The binder covered a patch on Glr2124, a protein from Gloeobacter, made up of one face of a helix, the loops on either side of it and part of a nearby strand. The patch mixed nonpolar phenylalanine and leucine side chains with threonines, several acidic residues and a lysine. All structures and binding outcomes described here were predicted by computation, and none came from an experiment.

Target sequence: MGKHADGGAMSELREQLQQMVDEAQWPDLTIHALNGRVIMVSRALKLVEVGEALVGDDTARFTVWLERGMLYKPTEAEIHERNRTAHRYEALIVRPFVLVHDHGLESAVL

Starting minibinder, 82 residues: NKPSPMPILIGLSEWAHNMHARGEVNDDEAKDLRRVVRKVFEDNREALERLEGLTFEEVAEILKREVRRRFPPVRRARRARQ

Modelled complex:
Amino acid sequence: MGKHADGGAMSELREQLQQMVDEAQWPDLTIHALNGRVIMVSRALKLVEVGEALVGDDTARFTVWLERGMLYKPTEAEIHERNRTAHRYEALIVRPFVLVHDHGLESAVL
Amino acid sequence: NKPSPMPILIGLSEWAHNMHARGEVNDDEAKDLRRVVRKVFEDNREALERLEGLTFEEVAEILKREVRRRFPPVRRARRARQ
């Protein structure tokens, strides 16, 4: 019973991945994005769900998400444009990829 | 060892996204292109798992060629008529 995630419980892998989600600043992501490692993830998906699919090599789920436009690699133009905006990001590293949520503009703090 | 098909899938999707970003397809065509990409990948997934002796680049070119074949082409000389 050790490998025991039931249908109603988050798997041990998901818990580990959730602990690895961290805030990120776009300048820290730029190098990874230019090297083709960044995947932008729709806010309709949890980063850990996509990360779990990557770890499991679940191309069936990835295919659906990619068709729906819920995952994509930013273009070079987009990478440079994002350097000019103060958006808040969260990132999950699942080597060799970096999964990124864009949470939109940071709060206006003046 | 055999390469994972995941990087091939992601690369094929990136190629299609870049076609849209470059204006080679419009928004509606981009949706259709993504659907064709999925179908091409799915139709060939088992073969990808058994491939030996091909590089990622060679596999990517094979799949891109299949996508182009299935995607509605506008490849005739559409202007400059004879």

In the starting model, the binder's first helix laid M6, L9 and I10 around target F62, while its second helix directed arginines toward target E67. Binder S4 formed a hydrogen bond with target D57, and binder E14 formed a salt bridge with target K73. A script chose the replacements. Each candidate was built from, and compared with, the working design, meaning the best one found up to that point.

The first candidate combined P5Q and R38N. P5, early in the first helix, only grazed target D57 and T59, whereas R38, in the second helix, lay against target T63 and formed a salt bridge with E67. The candidate ranked far lower. N38 hydrogen-bonded to the backbone of target T63 but did not reach E67, and Q5 remained peripheral. Loss of the long, charged side chain was the likely cause, although the two replacements were not separated.

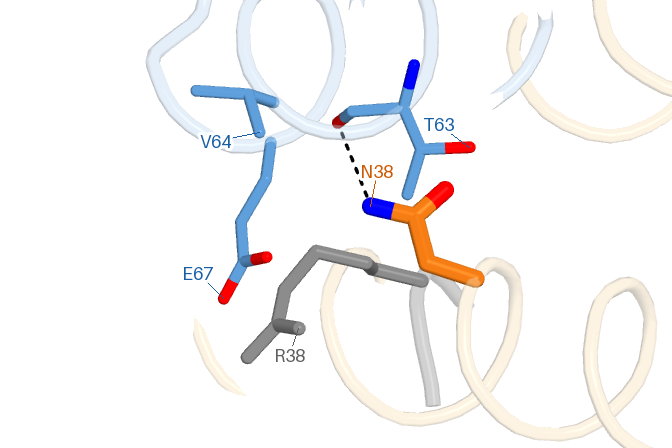
R38N near target T63, V64 and E67, with the old side chain in gray, the new one in orange and target residues in blue. Here and below, any dashes link polar atoms that lie close in one sampled model; the text counts only contacts that most of the models share.

L9F altered a first-helix leucine that rested on target T59, F62, T63 and L66. Predicted binding was much weaker. Of those partners F9 kept only T59, and although some contacts appeared elsewhere, binder I10, S13 and H17 lost touch with target K73, L66 and Y72, respectively. The ring was probably too bulky for the leucine's site and displaced the helix.

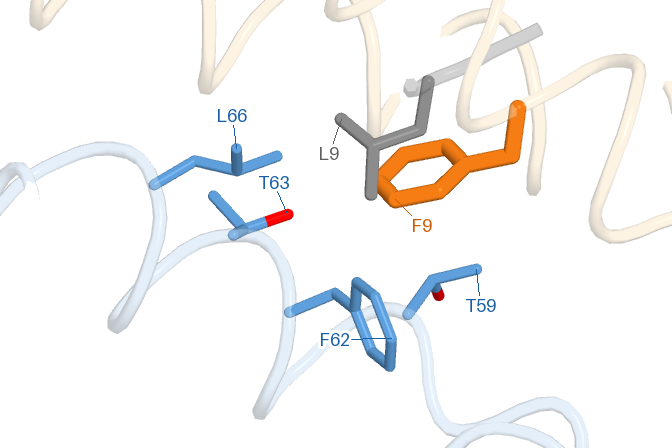
L9F beside target T59, F62, T63 and L66.

H17Q and R34H were made together. H17, in the first helix, leaned on target Y72, and R34, in the second, touched target E67 and hydrogen-bonded to its backbone. By the model, this candidate was far less likely to bind. Q17 still met target Y72 and H34 still met E67, but the backbone hydrogen bond disappeared and binder R38 fitted less closely against E67. A looser hold on that glutamate may have contributed, though either replacement could have been responsible.

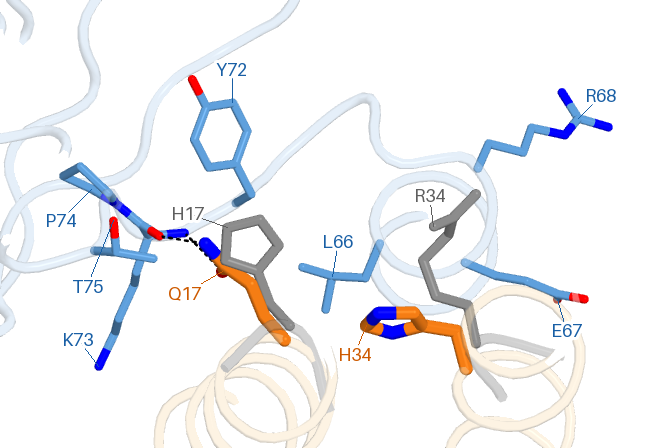
H17Q and R34H with target residues including E67, R68, Y72 and K73.

S13L put a leucine in place of a small first-helix serine that touched target L66. The replacement was computed to be strongly unfavorable. The model could not place the binder reliably, so no new contacts could be read. Leucine might have seemed a natural partner for another leucine, but its branched shape may have fitted this space poorly.

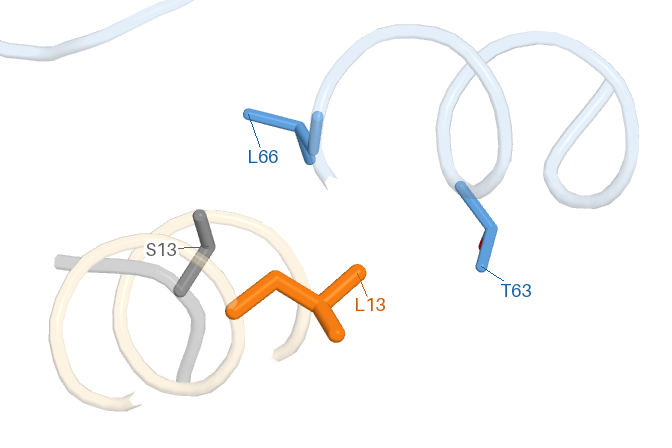
S13L next to target T63 and L66.

I10Y changed the first-helix isoleucine that sat among target F62, K73 and F97. This candidate ranked far below the working design and had no dependable bound arrangement. A site formed by aromatic rings and the stem of a lysine plausibly suited a compact nonpolar residue better than a long ring ending in a hydroxyl.

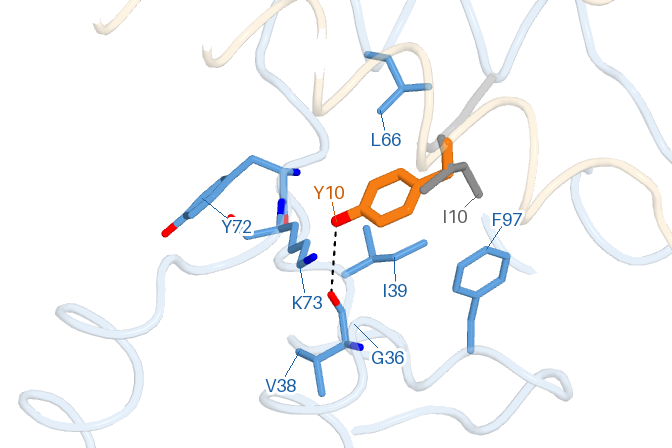
I10Y among target residues including I39, L66, Y72, K73 and F97.

S13F exchanged the serine beside target L66 for phenylalanine. It was predicted to boost binding, and the candidate became the working design. F13 spread across target T63, L66 and E67, while binder R35 gave up its contact and salt bridge with E67. Given the result with leucine, added nonpolar bulk alone was an unlikely explanation. The flat ring probably lay along the target helix in a way that a branched side chain could not.

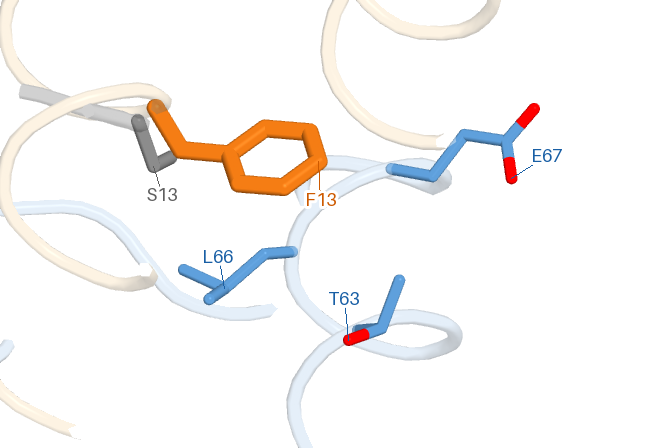
S13F alongside target T63, L66 and E67.

The next candidate paired F13S with P73K. F13 covered target T63, L66 and E67, while binder P73 lay in a loop with no lasting target contact. Predicted binding was weaker. S13 reached only target L66, and the new lysine found no steady partner. Binder R35 touched target E67 again, but this evidently did not compensate. Because the result mirrored that of S13F alone, removal of the ring was the likely cause.

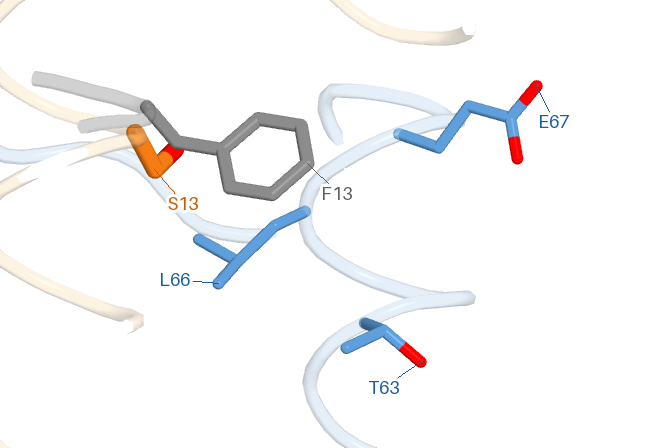
F13S with target T63, L66 and E67.

P5L and V37I were introduced together. P5 brushed target D57 and T59, and V37, in the second helix, made no consistent contact with the target. The candidate ranked higher, and both replacements joined F13 in the working design. L5 only skimmed target T59 and I37 stayed off the interface, but binder H17 gained a hydrogen bond to target E78. The edited residues' own contacts did not explain the gain. A subtle change in helix conformation or packing was possible, and neither replacement could be credited alone.

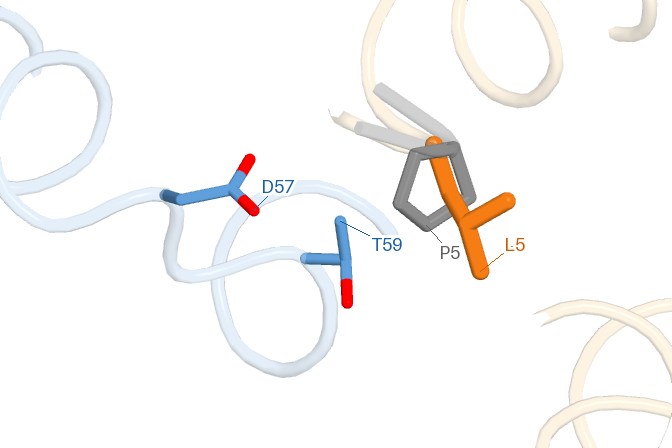
P5L near target D57 and T59.

R34H was then made by itself, at the arginine that touched target E67 and hydrogen-bonded to its backbone. It was predicted to diminish binding. This time H34 retained both interactions, but the hydrogen bond between binder H17 and target E78 was lost. The local contacts therefore offered little explanation. Arginine's reach and positive charge may have suited this acidic area better than a shorter, mostly neutral histidine.

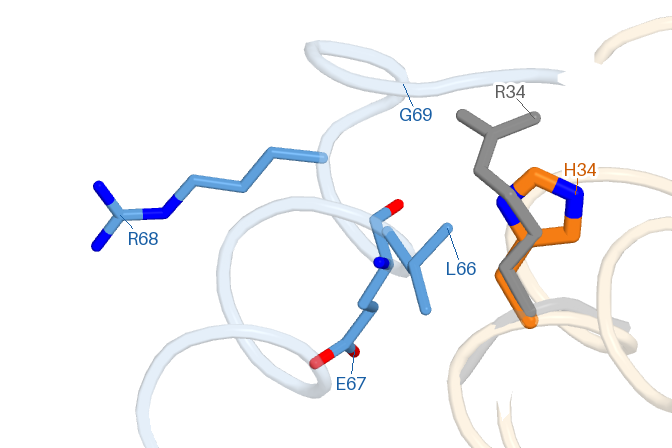
R34H beside target L66, E67, R68 and G69.

Another candidate carried N18Q and A80R. N18, in the first helix, made glancing contact with target T75, and A80, in the binder's tail, had no regular partner. Predicted binding was essentially unchanged, and the working design was kept. Q18 was just as marginal and R80 did not engage the target, which suggested that neither position contributed much.

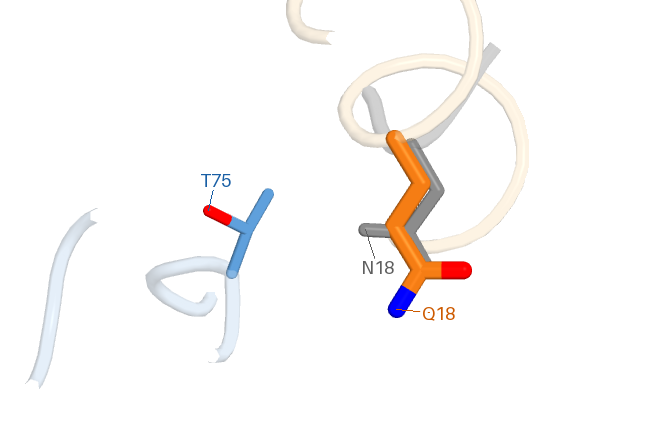
N18Q near target T75.

F13D was combined with K39E. In the working design F13 rested on target L66 and E67, while K39, in the second helix, held no steady contact with the target. The pair was computed to be highly unfavorable, and the binder no longer took up a well-defined position. Aspartate removed the ring and would have put a negative charge near target E67, a plausible source of repulsion. The charge reversal at binder position 39 may have added to the effect.

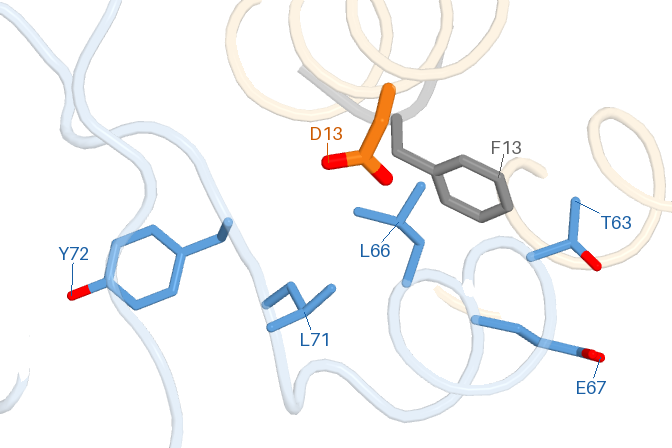
F13D with target T63, L66, E67, L71 and Y72.

N18Q alone lengthened the amide side chain that grazed target T75. The candidate ranked about level with the working design and was not adopted. Q18 again made only faint contact with T75, so the extra methylene group apparently reached nothing useful.

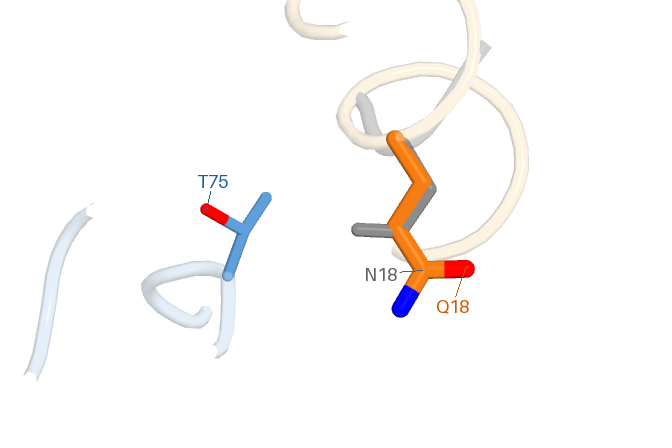
The N18Q replacement beside target T75.

P3V and P73R replaced prolines in loops toward opposite ends of the binder, neither of which consistently touched the target. By the model, the candidate was about as likely to bind as the working design, which stayed in place. V3 and R73 also formed no lasting contacts, and the rigidity of proline seemed to matter little at these sites.

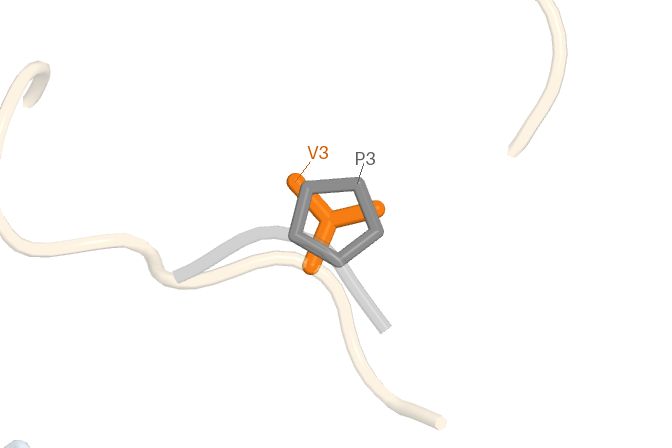
P3V, with no target residue close enough to be drawn.

N18Q and P73R were next combined, one at the fringe near target T75 and the other in a binder loop without a target partner. The pair was computed to be roughly neutral and was not carried forward. Q18 still only brushed T75 and R73 remained unengaged, in line with the earlier candidates that contained them.

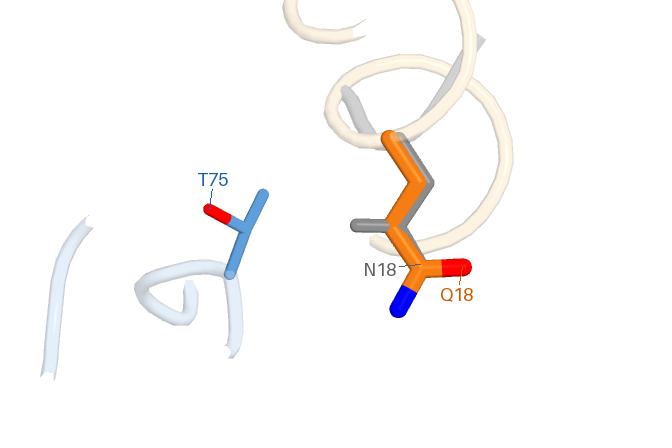
N18Q shown with target T75.

M6W changed the first-helix methionine that nestled among target L54, D57, T59 and F62. Predicted binding was far weaker. W6 kept those partners, added target D58 and F97, and hydrogen-bonded to D57. However, binder S4 lost its own hydrogen bond to D57, and binder L9 came away from target F62. The large, rigid indole probably made its contacts at the expense of its neighbors, so touching more of the target did not mean a better fit.

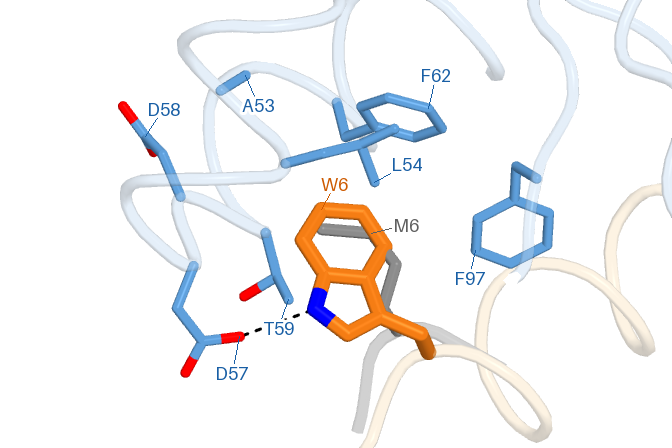
M6W among target residues including L54, D57, D58, T59, F62 and F97.

F13H substituted an imidazole for the phenyl ring lying on target L66 and E67. The candidate ranked lower. H13 stayed against target L66 but no longer reached E67. Histidine's flat ring seemed to be accommodated, but being smaller and more polar it probably covered the target helix less well.

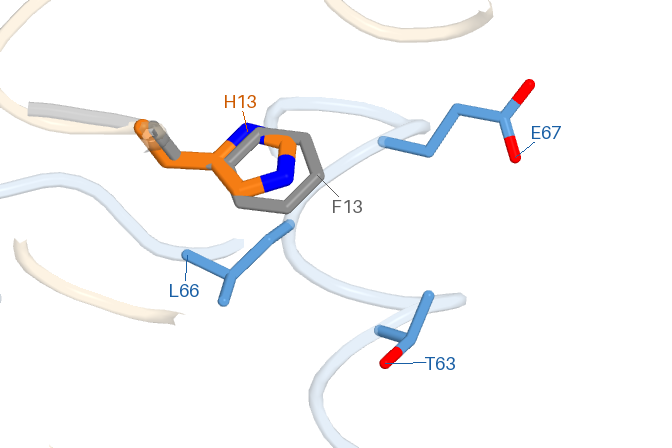
F13H next to target T63, L66 and E67.

I10R placed an arginine where isoleucine had contacted target F62, K73 and F97. The replacement was predicted to diminish binding sharply, and no trustworthy placement of the binder emerged. A long, positively charged side chain was presumably ill suited to a largely nonpolar site bordered by a lysine. As with tyrosine, the result pointed to a need for a compact hydrophobic residue.

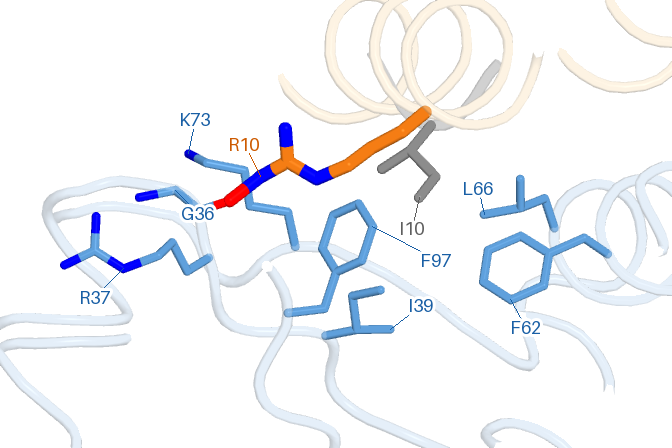
I10R among target residues including I39, F62, L66, K73 and F97.

F13L swapped the ring on target L66 and E67 for an aliphatic side chain. By the model, this candidate was much less likely to bind. Its position on the target was too uncertain for contacts to be assigned, as had happened with S13L. Leucine had now fared poorly in two backgrounds, supporting the inference that shape mattered here beyond hydrophobicity.

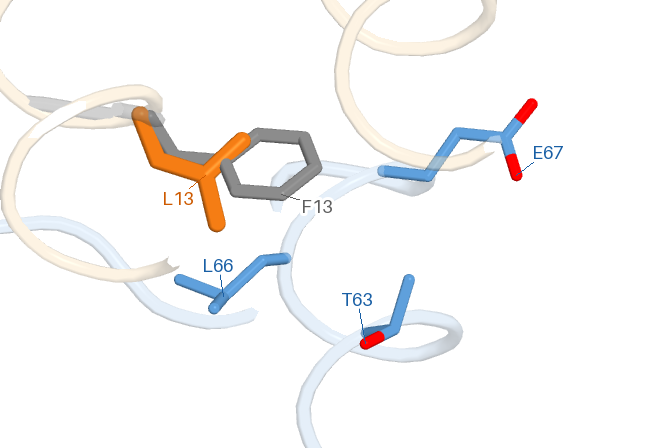
F13L laid onto the earlier design's pose, with target T63, L66 and E67.

M6V shortened the methionine that lay against target L54, D57, T59 and F62. The change was computed to be unfavorable. V6 kept these partners and added target D58, and backbone hydrogen bonds linked binder L5 and V6 to target D57. Meanwhile binder S4 lost its bond to D57, and binder L9 lost contact with target F62 and T63. Tryptophan had disturbed the same neighbors, suggesting that flexible, unbranched methionine filled this site without shifting the start of the helix.

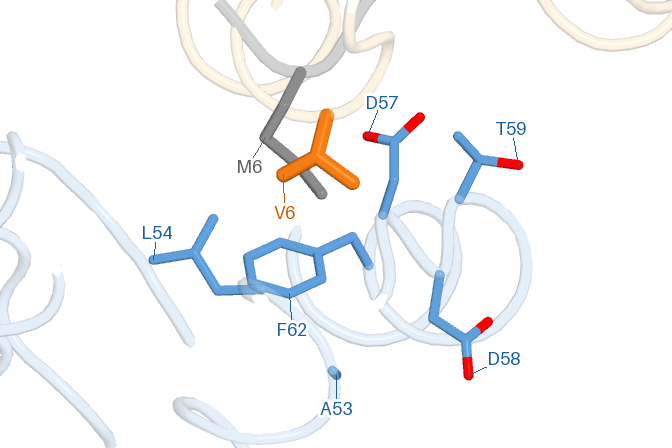
M6V with target A53, L54, D57, D58, T59 and F62.

The best design overall carried P5L, S13F and V37I. It ranked higher than the starting design, and its interface was predicted with confidence.

Final sequence: NKPSLMPILIGLFEWAHNMHARGEVNDDEAKDLRRVIRKVFEDNREALERLEGLTFEEVAEILKREVRRRFPPVRRARRARQ

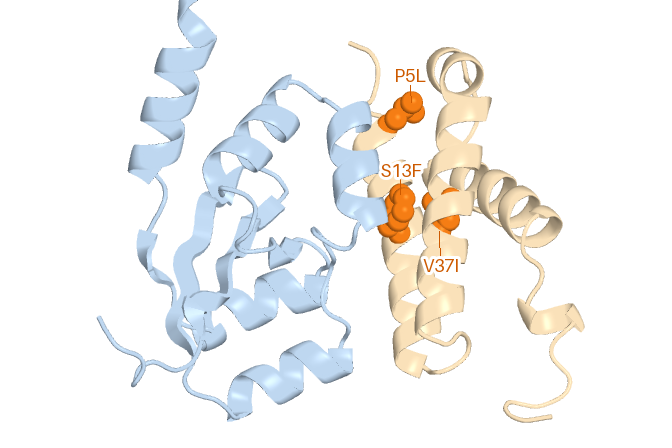
The whole final complex, with the target in pale blue, the binder in pale orange and the side chains changed by P5L, S13F and V37I as orange spheres.

Taken together, the predictions favored a binder whose first helix presented a closely fitted nonpolar face. This meant a flexible methionine at position 6 against target L54 and F62, a leucine at 9 along the target helix, a compact isoleucine at 10 by target F62 and F97, and a flat, nonpolar phenylalanine at 13 over target L66 and E67. On the second helix they favored arginine at 34 and probably at 38, both facing target E67, although position 38 was never changed alone. L5 and I37 were favored as a pair, for reasons that remained unclear.

Around this core, the final model linked binder S4 to target D57, binder E14 to target K73, binder H17 to target Y72 and E78, and binder F41 and R45 to target T59, though none of these binder residues was replaced in isolation. The replacements tried at binder positions 3, 18 and 80, and arginine at 73, made little difference. The predictions argued against large rings at 6, 9 and 10, valine at 6, a positive charge at 10, leucine or smaller polar or acidic residues at 13, and shorter, neutral substitutes for the arginines at 34 and 38.